The target is [ribosomal protein bS18]-alanine N-acetyltransferase from Actinomycetota, or possibly one domain of it.

Target sequence: MPVTSATIRSMQWSDVESVVALEQQLFPVDAWSPEAFWAELALVPQTRCYIVAVDSHEQIVGYAGLFNAGSDADIQTVAVAPDAQGRGIGRLLLRSLLDTARSRGSSRVFLEVRSDNASAMAMYLAHGFEQLNVRRDYYAPGVDAVVMRLMVGHE

Starting minibinder: SREERLRRLAEADEDEFLEAAREVFEEMGGDIEALLRLVFRVMGDPEEFAEKIRKLFEKFPEVQEAFDRRPRR

The two are predicted to dock like this:
Amino acid sequence: MPVTSATIRSMQWSDVESVVALEQQLFPVDAWSPEAFWAELALVPQTRCYIVAVDSHEQIVGYAGLFNAGSDADIQTVAVAPDAQGRGIGRLLLRSLLDTARSRGSSRVFLEVRSDNASAMAMYLAHGFEQLNVRRDYYAPGVDAVVMRLMVGHE
Amino acid sequence: SREERLRRLAEADEDEFLEAAREVFEEMGGDIEALLRLVFRVMGDPEEFAEKIRKLFEKFPEVQEAFDRRPRR
Repeated sequence: MPVTSATIRSMQWSDVESVVALEQQLFPVDAWSPEAFWAELALVPQTRCYIVAVDSHEQIVGYAGLFNAGSDADIQTVAVAPDAQGRGIGRLLLRSLLDTARSRGSSRVFLEVRSDNASAMAMYLAHGFEQLNVRRDYYAPGVDAVVMRLMVGHE
Repeated sequence: SREERLRRLAEADEDEFLEAAREVFEEMGGDIEALLRLVFRVMGDPEEFAEKIRKLFEKFPEVQEAFDRRPRR
């Protein structure tokens, strides 16, 4: 594998084309549009934080986004390119968003994850997220949205 | 059309543009994704789009709230 490490930086306007290409790969049914990403970036840094993971060849191999309002924050997305999965990039992105949430004064962080995504659920549980609720068949028949919450300040 | 109305207002009066965009949002049943696509077609440039979206959200917080509450994937 050519990727040995990845670094995190702020998502820029010029990244959106590459991010959308990955988005369409990862979410062929319900991918966000370029307009949605541009609107998210328009709200940085006041209520948003958007980041990319780049490899040693400066290729975008993952991205993530945070929404914050008052004392609550929401992880909007954490995504890793298929050929870069399994190397801890998702955890790196998550920790960066959690650091931002803490620095902005969040006391609770929420997310929704597909019930069939065991890898992501394991990662969130390992970081102290707890299941609050299940929205049955939200993504598809038999594929639920699991609502999870992290209480910040229990580290 | 909605697009033609917004194009005319984009050239004439920003406040009227923002009010018309909010009206179109309501006519679309609160479909924020459809609104974003329409506004981008009118602006044609990501930075101009972003500036207009910021102003729309500042003027009409209920539109921003719909964007903030988009369904997850």

Every structure here is computed, and every statement about binding is a prediction drawn from those structures, with nothing measured.

## Step 1: Positions 36, 49, 57 and 73

The binder's swaps are leucine 36 to glycine, phenylalanine 49 to leucine, phenylalanine 57 to glutamine and arginine 73 to tyrosine. Leu36 and Phe49 rest on target Glu35 and Ala39, Phe57 covers target Leu43, and Arg73 forms a salt bridge with target Glu23. Predicted binding is sharply reduced, and no reliable pose emerges. Stripping so much nonpolar surface from the helices is a plausible cause. The starting design remains the current lead.

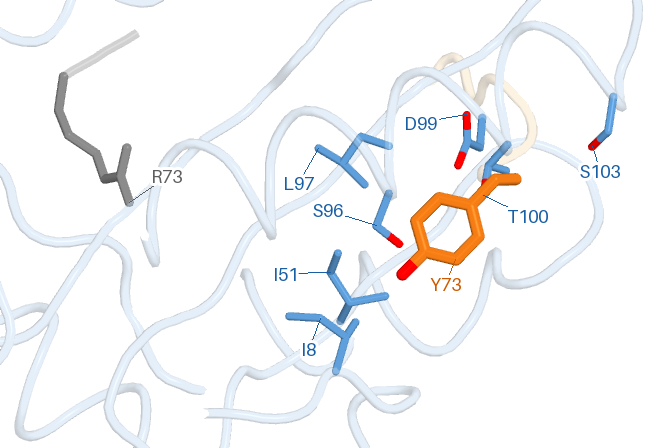
Arginine 73 (gray) to tyrosine (orange), with the variant overlaid on the earlier pose and target residues including Ile8, Ile51 and Leu97 in blue. In every panel, a dashed line is a polar contact in that particular model; some don't hold up in repeat predictions, and the text doesn't count them.

## Step 2: Three phenylalanines and Arg73

Phenylalanine 40 goes to methionine, phenylalanine 57 to serine, phenylalanine 67 to tyrosine and arginine 73 to glutamine. Between them, the rings cover target Glu35, Trp38, Ala39, Glu40 and Leu43, while Arg73 reaches target Glu23. Predicted binding is greatly reduced. The binder cannot be placed with confidence, so the cause is unresolved.

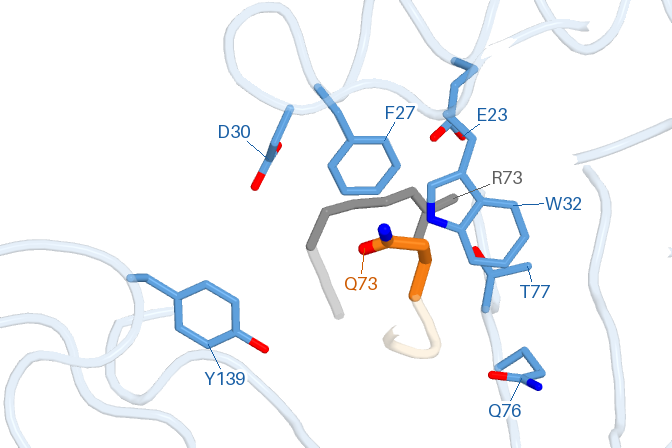
Arginine 73 to glutamine, overlaid on the earlier pose, with target Glu23, Phe27 and Trp32.

## Step 3: Positions 46 and 72

This step changes proline 46 to serine and arginine 72 to glutamate. Pro46 sits against target Trp38, and Arg72, in the binder's tail, pairs with target Asp74. The result is much reduced predicted binding. Ser46 still meets Trp38, but Glu72 loses the salt bridge and lies against target Glu112. Putting acid among acids is the likelier problem.

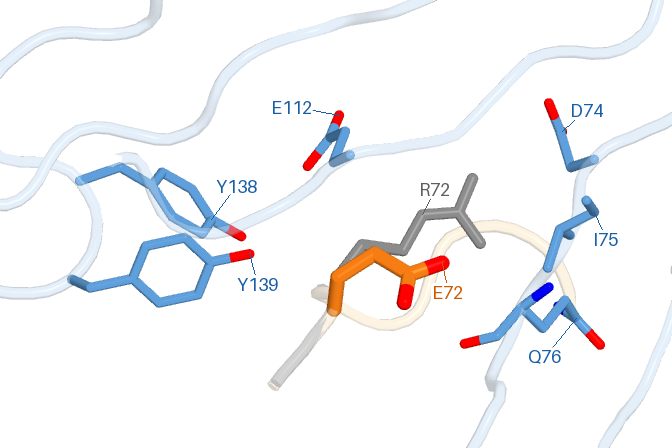
Arginine 72 to glutamate, with target Asp74, Glu112 and Tyr138.

## Step 4: Positions 36 and 71

Leucine 36, against target Glu35 and Ala39, goes to threonine, and proline 71, grazing target Tyr138, goes to lysine. Predicted binding is heavily reduced. Lys71 settles on Tyr138, but Thr36 only brushes Glu35. Lost packing on the helix and a floppier tail could both contribute.

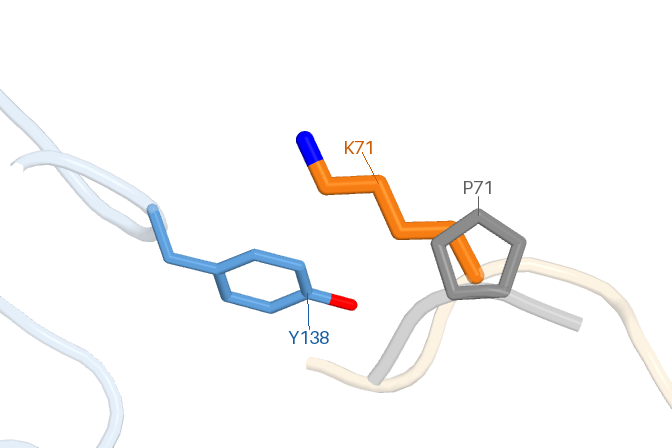
Proline 71 to lysine, with target Tyr138.

## Step 5: Leu36, Asp68 and the tail

The swaps are leucine 36 to isoleucine, aspartate 68 to glutamate, proline 71 to alanine and arginine 73 to isoleucine. The old residues touch target Ala39, Arg48, Tyr138 and Glu23, respectively. Predicted binding is reduced by a wide margin, with no dependable pose. Isoleucine cannot reproduce Arg73's polar bonds, which may be part of the reason.

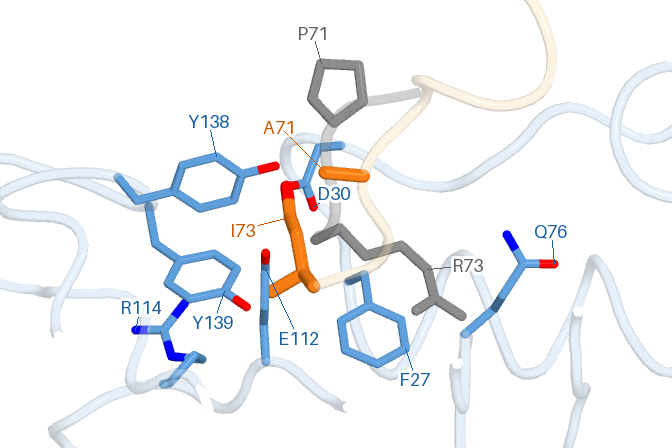
Arginine 73 to isoleucine and proline 71 to alanine, with target Phe27, Asp30 and Tyr138.

## Step 6: Positions 70 to 73

The tail takes arginine 70 to leucine, proline 71 to alanine, arginine 72 to methionine and arginine 73 to lysine. The arginines pair with target Glu40, Asp74 and Glu23, in that order, and Pro71 skims target Tyr138. Predicted binding is strongly reduced. Leu70 finds no lasting partner, Met72 hardly reaches Asp74, and Lys73 shifts to the backbone of target Asp30. Losing the salt bridges to this acidic region probably matters.

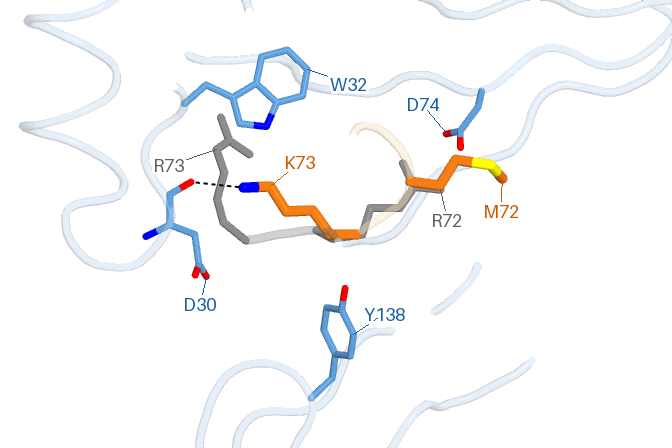
Arginine 73 to lysine and arginine 72 to methionine, with the old binder overlaid on the new pose beside target Asp30, Trp32 and Asp74.

## Step 7: Positions 36, 67, 71 and 73

Here leucine 36 goes to phenylalanine, phenylalanine 67 to valine, proline 71 to serine and arginine 73 to glutamine. Leu36 and Phe67 share target Ala39, Pro71 is near target Tyr138, and Arg73 lies on target Phe27 and Trp32. Again, predicted binding is greatly reduced. Phe36 adds target Ala36, but Val67 and Gln73 make only glancing contacts, and binder Arg70 loses its salt bridge. Valine looks too small to replace the ring.

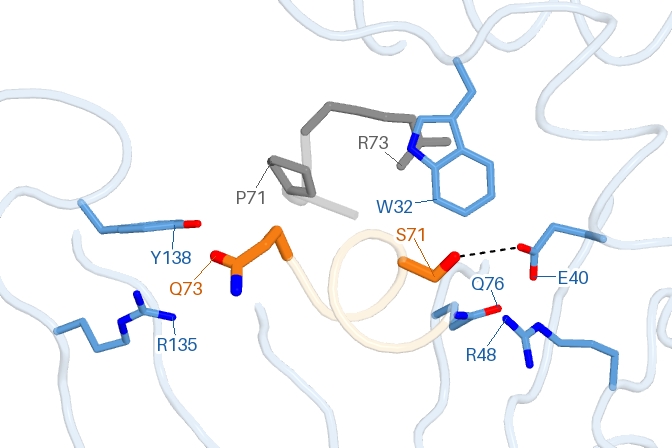
Arginine 73 to glutamine and proline 71 to serine, with the old binder overlaid on the new pose beside target Trp32, Gln76 and Tyr138.

## Step 8: Positions 36, 54, 64 and 70

The swaps are leucine 36 to asparagine, arginine 54 to tryptophan, glutamine 64 to tyrosine and arginine 70 to methionine. Leu36 covers target Ala39, Arg54 bonds to the backbone of target Ala42, Gln64 grazes target Leu43, and Arg70 pairs with target Glu40. Predicted binding is far reduced. Trp54 takes up Leu43 while binder Phe57 and Phe67 lose it, suggesting that the bulky ring displaces them. Met70 trades the salt bridge for packing on target Trp32 and Ala36.

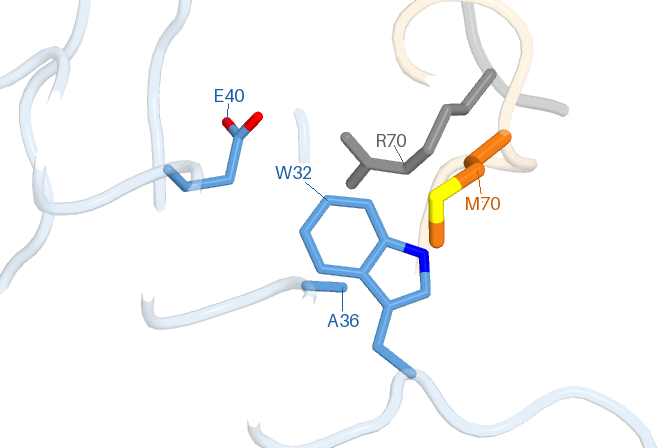
Arginine 70 to methionine, with target Trp32, Ala36 and Glu40.

## Step 9: Positions 37, 40, 54 and 57

Arginine 37 goes to lysine, phenylalanine 40 to tryptophan, arginine 54 to leucine and phenylalanine 57 to tyrosine. The first pair lies by target Glu35, and the others touch target Ala42 and Leu43. Predicted binding is sharply reduced. Both new rings keep their partners, but Leu54 makes little contact, binder Pro46 leaves target Trp38, and binder Glu33 approaches the like-charged Glu35. The helices seem to sit less comfortably.

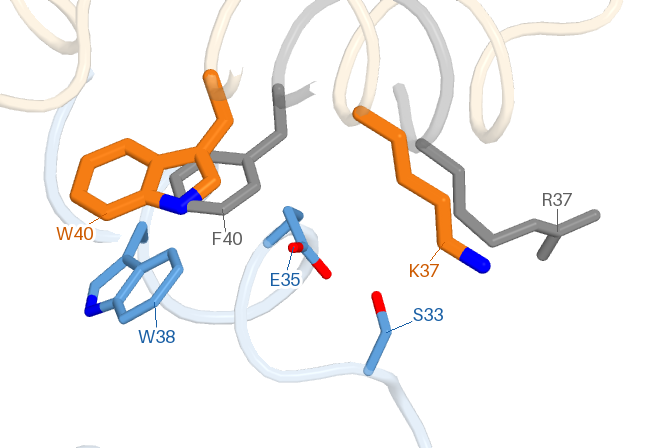
Phenylalanine 40 to tryptophan and arginine 37 to lysine, with target Ser33, Glu35 and Trp38.

## Step 10: Positions 40 and 68

Phenylalanine 40, on target Glu35 and Trp38, goes to glutamine. Aspartate 68, paired with target Arg48, also goes to glutamine. Predicted binding is reduced. Gln40 no longer reaches Trp38, and Gln68 keeps target Phe67 but makes no bond to Arg48. Either loss could be responsible.

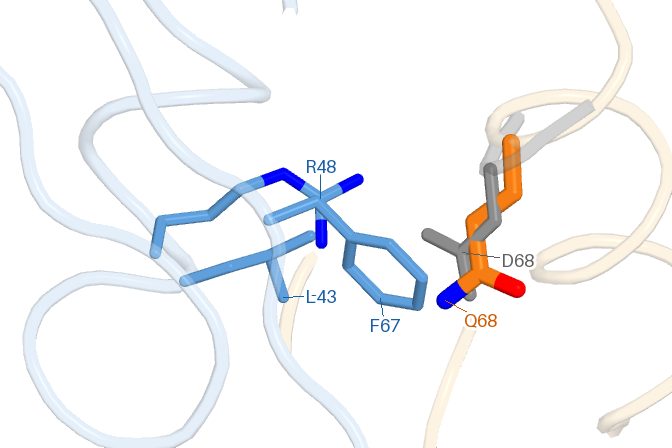
Aspartate 68 to glutamine, with target Leu43, Arg48 and Phe67.

## Step 11: Positions 46 and 70

This step takes proline 46 to phenylalanine and arginine 70 to tyrosine, replacing the partners of target Trp38 and Glu40. It leaves predicted binding much reduced. Phe46 spreads across target Trp13, Trp38 and Leu41, and Tyr70 rests on target Ala36. Binder Arg72 abandons target Asp74 for Glu40, so the extra packing may not make up for a rearranged tail.

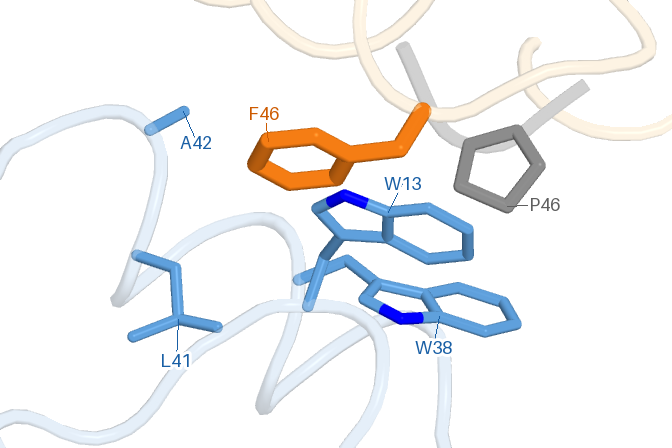
Proline 46 to phenylalanine, with target Trp13, Trp38 and Leu41.

## Step 12: Positions 46, 49, 64 and 72

The swaps are proline 46 to isoleucine, phenylalanine 49 to isoleucine, glutamine 64 to leucine and arginine 72 to glutamine. Pro46 and Phe49 share target Trp38, Gln64 skims target Leu43, and Arg72 pairs with target Asp74. Predicted binding is heavily reduced, and the pose is uncertain. Removing the ring at 49 or the charge at 72 might explain it.

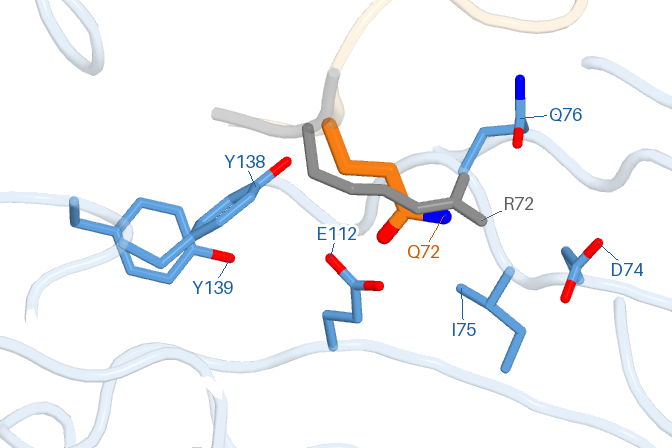
Arginine 72 to glutamine, with target Asp74, Gln76 and Glu112.

## Step 13: Positions 57 and 68

Phenylalanine 57, on target Leu43, goes to glycine, and aspartate 68, paired with target Arg48, goes to glutamate. A large reduction in predicted binding follows. Gly57 has no steady contact, and binder Phe67 slips off target Ala39 and Glu40. Glu68 keeps the charge yet misses the salt bridge, suggesting that length matters here.

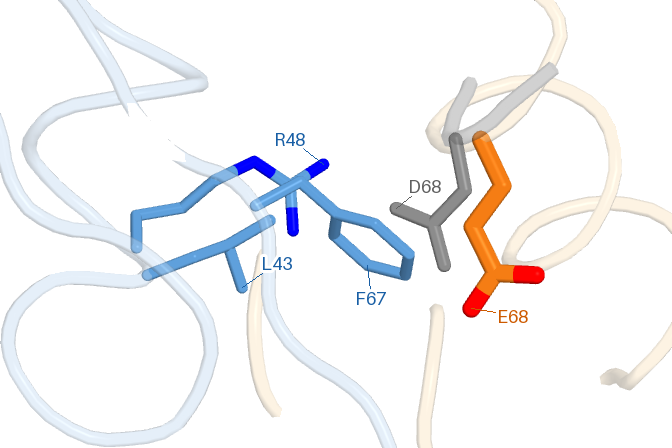
Aspartate 68 to glutamate, with target Leu43, Arg48 and Phe67.

## Step 14: Positions 40 and 73

The swaps are phenylalanine 40 to histidine and arginine 73 to histidine. Phe40 lies on target Glu35 and Trp38, while Arg73 bonds to target Glu23 and Thr77. Predicted binding is essentially unchanged. His40 keeps its packing and adds a hydrogen bond to Glu35. His73 bonds to Glu23 and nestles against target Phe27 and Trp32. A polar ring apparently serves at both sites, but the current lead is still the starting design.

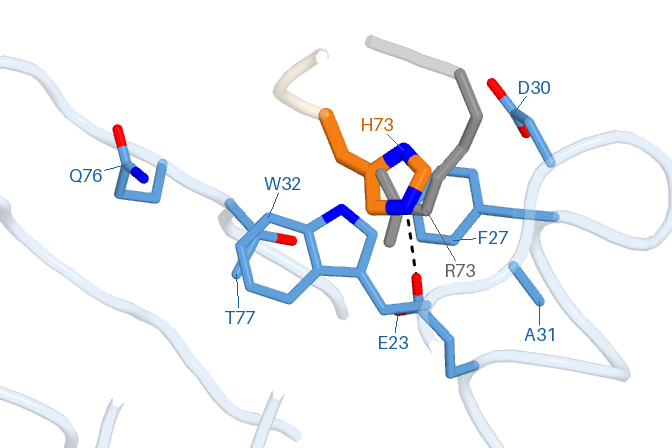
Arginine 73 to histidine, with the old binder overlaid on the new pose beside target Glu23, Phe27 and Trp32.

## Step 15: Positions 46 and 49

Proline 46 goes to isoleucine and phenylalanine 49 to tyrosine. Both touch target Trp38, and Phe49 also meets target Glu35 and Ala39. Predicted binding is improved, making this the current lead. Ile46 spans target Trp13 and Trp38, while Tyr49 keeps the ring and hydrogen-bonds to the backbone of Glu35. Either could supply the gain. Ile46 also appears in step 12, so it is unlikely to have caused that loss alone.

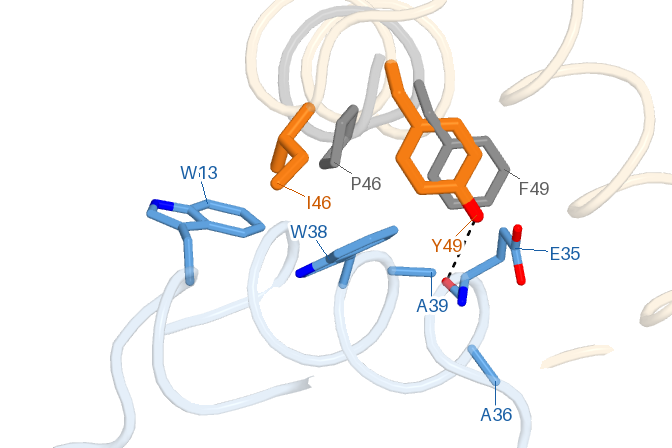
Phenylalanine 49 to tyrosine and proline 46 to isoleucine, with target Trp13, Glu35 and Trp38.

## Step 16: Positions 46 and 71

Isoleucine 46, on target Trp13 and Trp38, goes to alanine. Proline 71, brushing target Trp32 and Tyr138, goes to lysine. Against the current lead, predicted binding is reduced. Ala46 loses Trp13, and Lys71 rests on Tyr138. Alanine may be too small, though Lys71 is also suspect given step 4.

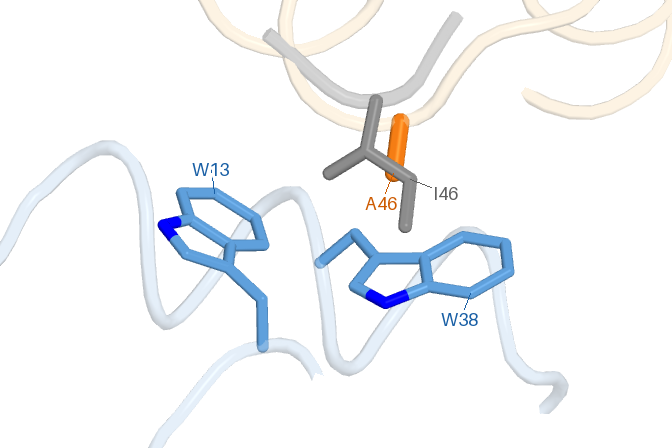
Isoleucine 46 to alanine, with target Trp13 and Trp38.

## Step 17: Positions 36, 46, 54 and 68

The swaps are leucine 36 to lysine, isoleucine 46 to aspartate, arginine 54 to methionine and aspartate 68 to phenylalanine. The old residues meet target Ala39, Trp38, Ala42 and Arg48, respectively. Predicted binding is greatly reduced, and no convincing pose remains. Charges now occupy nonpolar contact sites and Arg48 loses its partner, all plausible penalties.

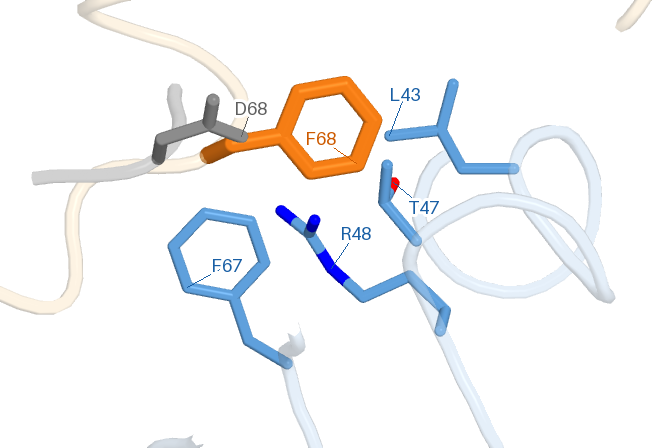
Aspartate 68 to phenylalanine, overlaid on the earlier pose, with target Leu43, Arg48 and Phe67.

## Step 18: Positions 46, 50, 68 and 73

This step takes isoleucine 46 to proline, alanine 50 to isoleucine, aspartate 68 to asparagine and arginine 73 to histidine. Ile46 and Ala50 touch target Trp13, while Asp68 and Arg73 pair with target Arg48 and Glu23. Predicted binding is improved, and this becomes the current lead, with Tyr49 carried along.

Pro46 now reaches both Trp13 and target Trp38, and Ile50 fills in against Trp38 and target Ala42. Asn68 and His73 keep their partners through hydrogen bonds. Binder Glu47 gains a bond to Trp13, and binder Ile53 gains target Ala39. Fuller helix packing is a reasonable explanation, but no swap is isolated.

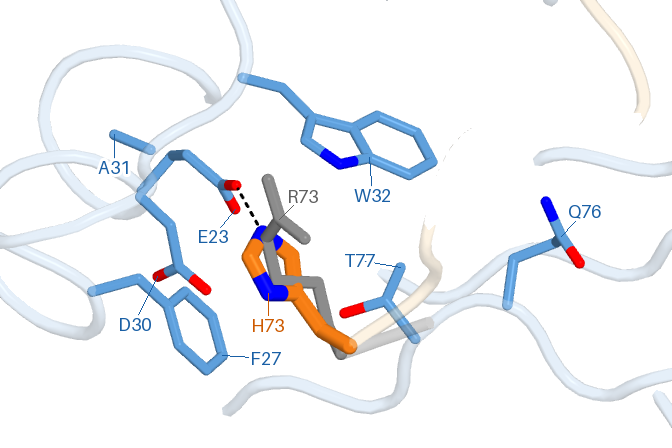
Arginine 73 to histidine, with target Glu23, Phe27, Trp32 and Gln76.

## Step 19: Positions 33, 36, 40 and 49

Glutamate 33 goes to aspartate, leucine 36 to alanine, phenylalanine 40 to glutamate and tyrosine 49 to leucine. Glu33 grazes target Ser33, Leu36 covers target Ala39, and both rings lie on target Glu35 and Trp38. Predicted binding is sharply reduced, with no trustworthy pose. Removing the rings and placing an acid beside Glu35 probably undermines this patch.

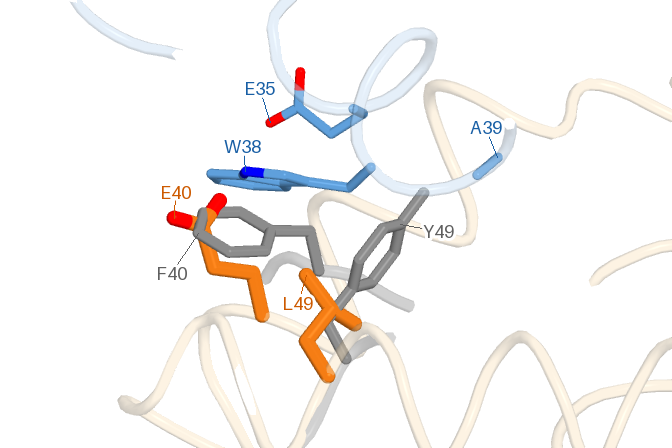
Phenylalanine 40 to glutamate and tyrosine 49 to leucine, with target Glu35, Trp38 and Ala39.

## What the target wants

The best design comes from step 18. It differs from the start by Tyr49, Ile50, Asn68 and His73, and has greatly improved predicted binding and a confidently modelled interface.

Final sequence: SREERLRRLAEADEDEFLEAAREVFEEMGGDIEALLRLVFRVMGDPEEYIEKIRKLFEKFPEVQEAFNRRPRH

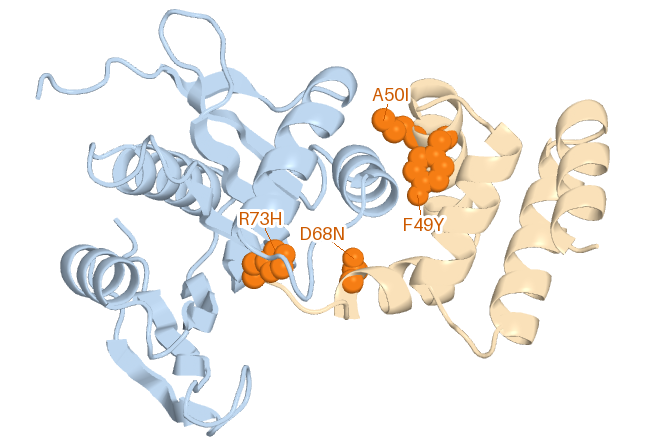
The final complex, with the target pale blue, the binder pale orange and side chains that differ from the start as orange spheres.

The predictions favor nonpolar cover along the target helix from Glu35 to Leu43. On the binder, that means rings at 40, 49, 57 and 67, with tyrosine at 49 adding a hydrogen bond, and aliphatic side chains at 36, 50 and 53. Proline or isoleucine at binder 46 suits target Trp13 and Trp38.

They also favor a short polar side chain at binder 68 for target Arg48, and arginines at 70 and 72 for target Glu40, Asp74 and Glu112, with Pro71 between them. At binder 73, histidine or arginine can bond to target Glu23 while lying on its aromatic neighbors.

Avoid shrinking or charging the helix contacts, lengthening residue 68, or putting acids beside target Glu35 and Asp74. Since every step combines swaps, these are patterns in the predictions, and no single position's contribution is established.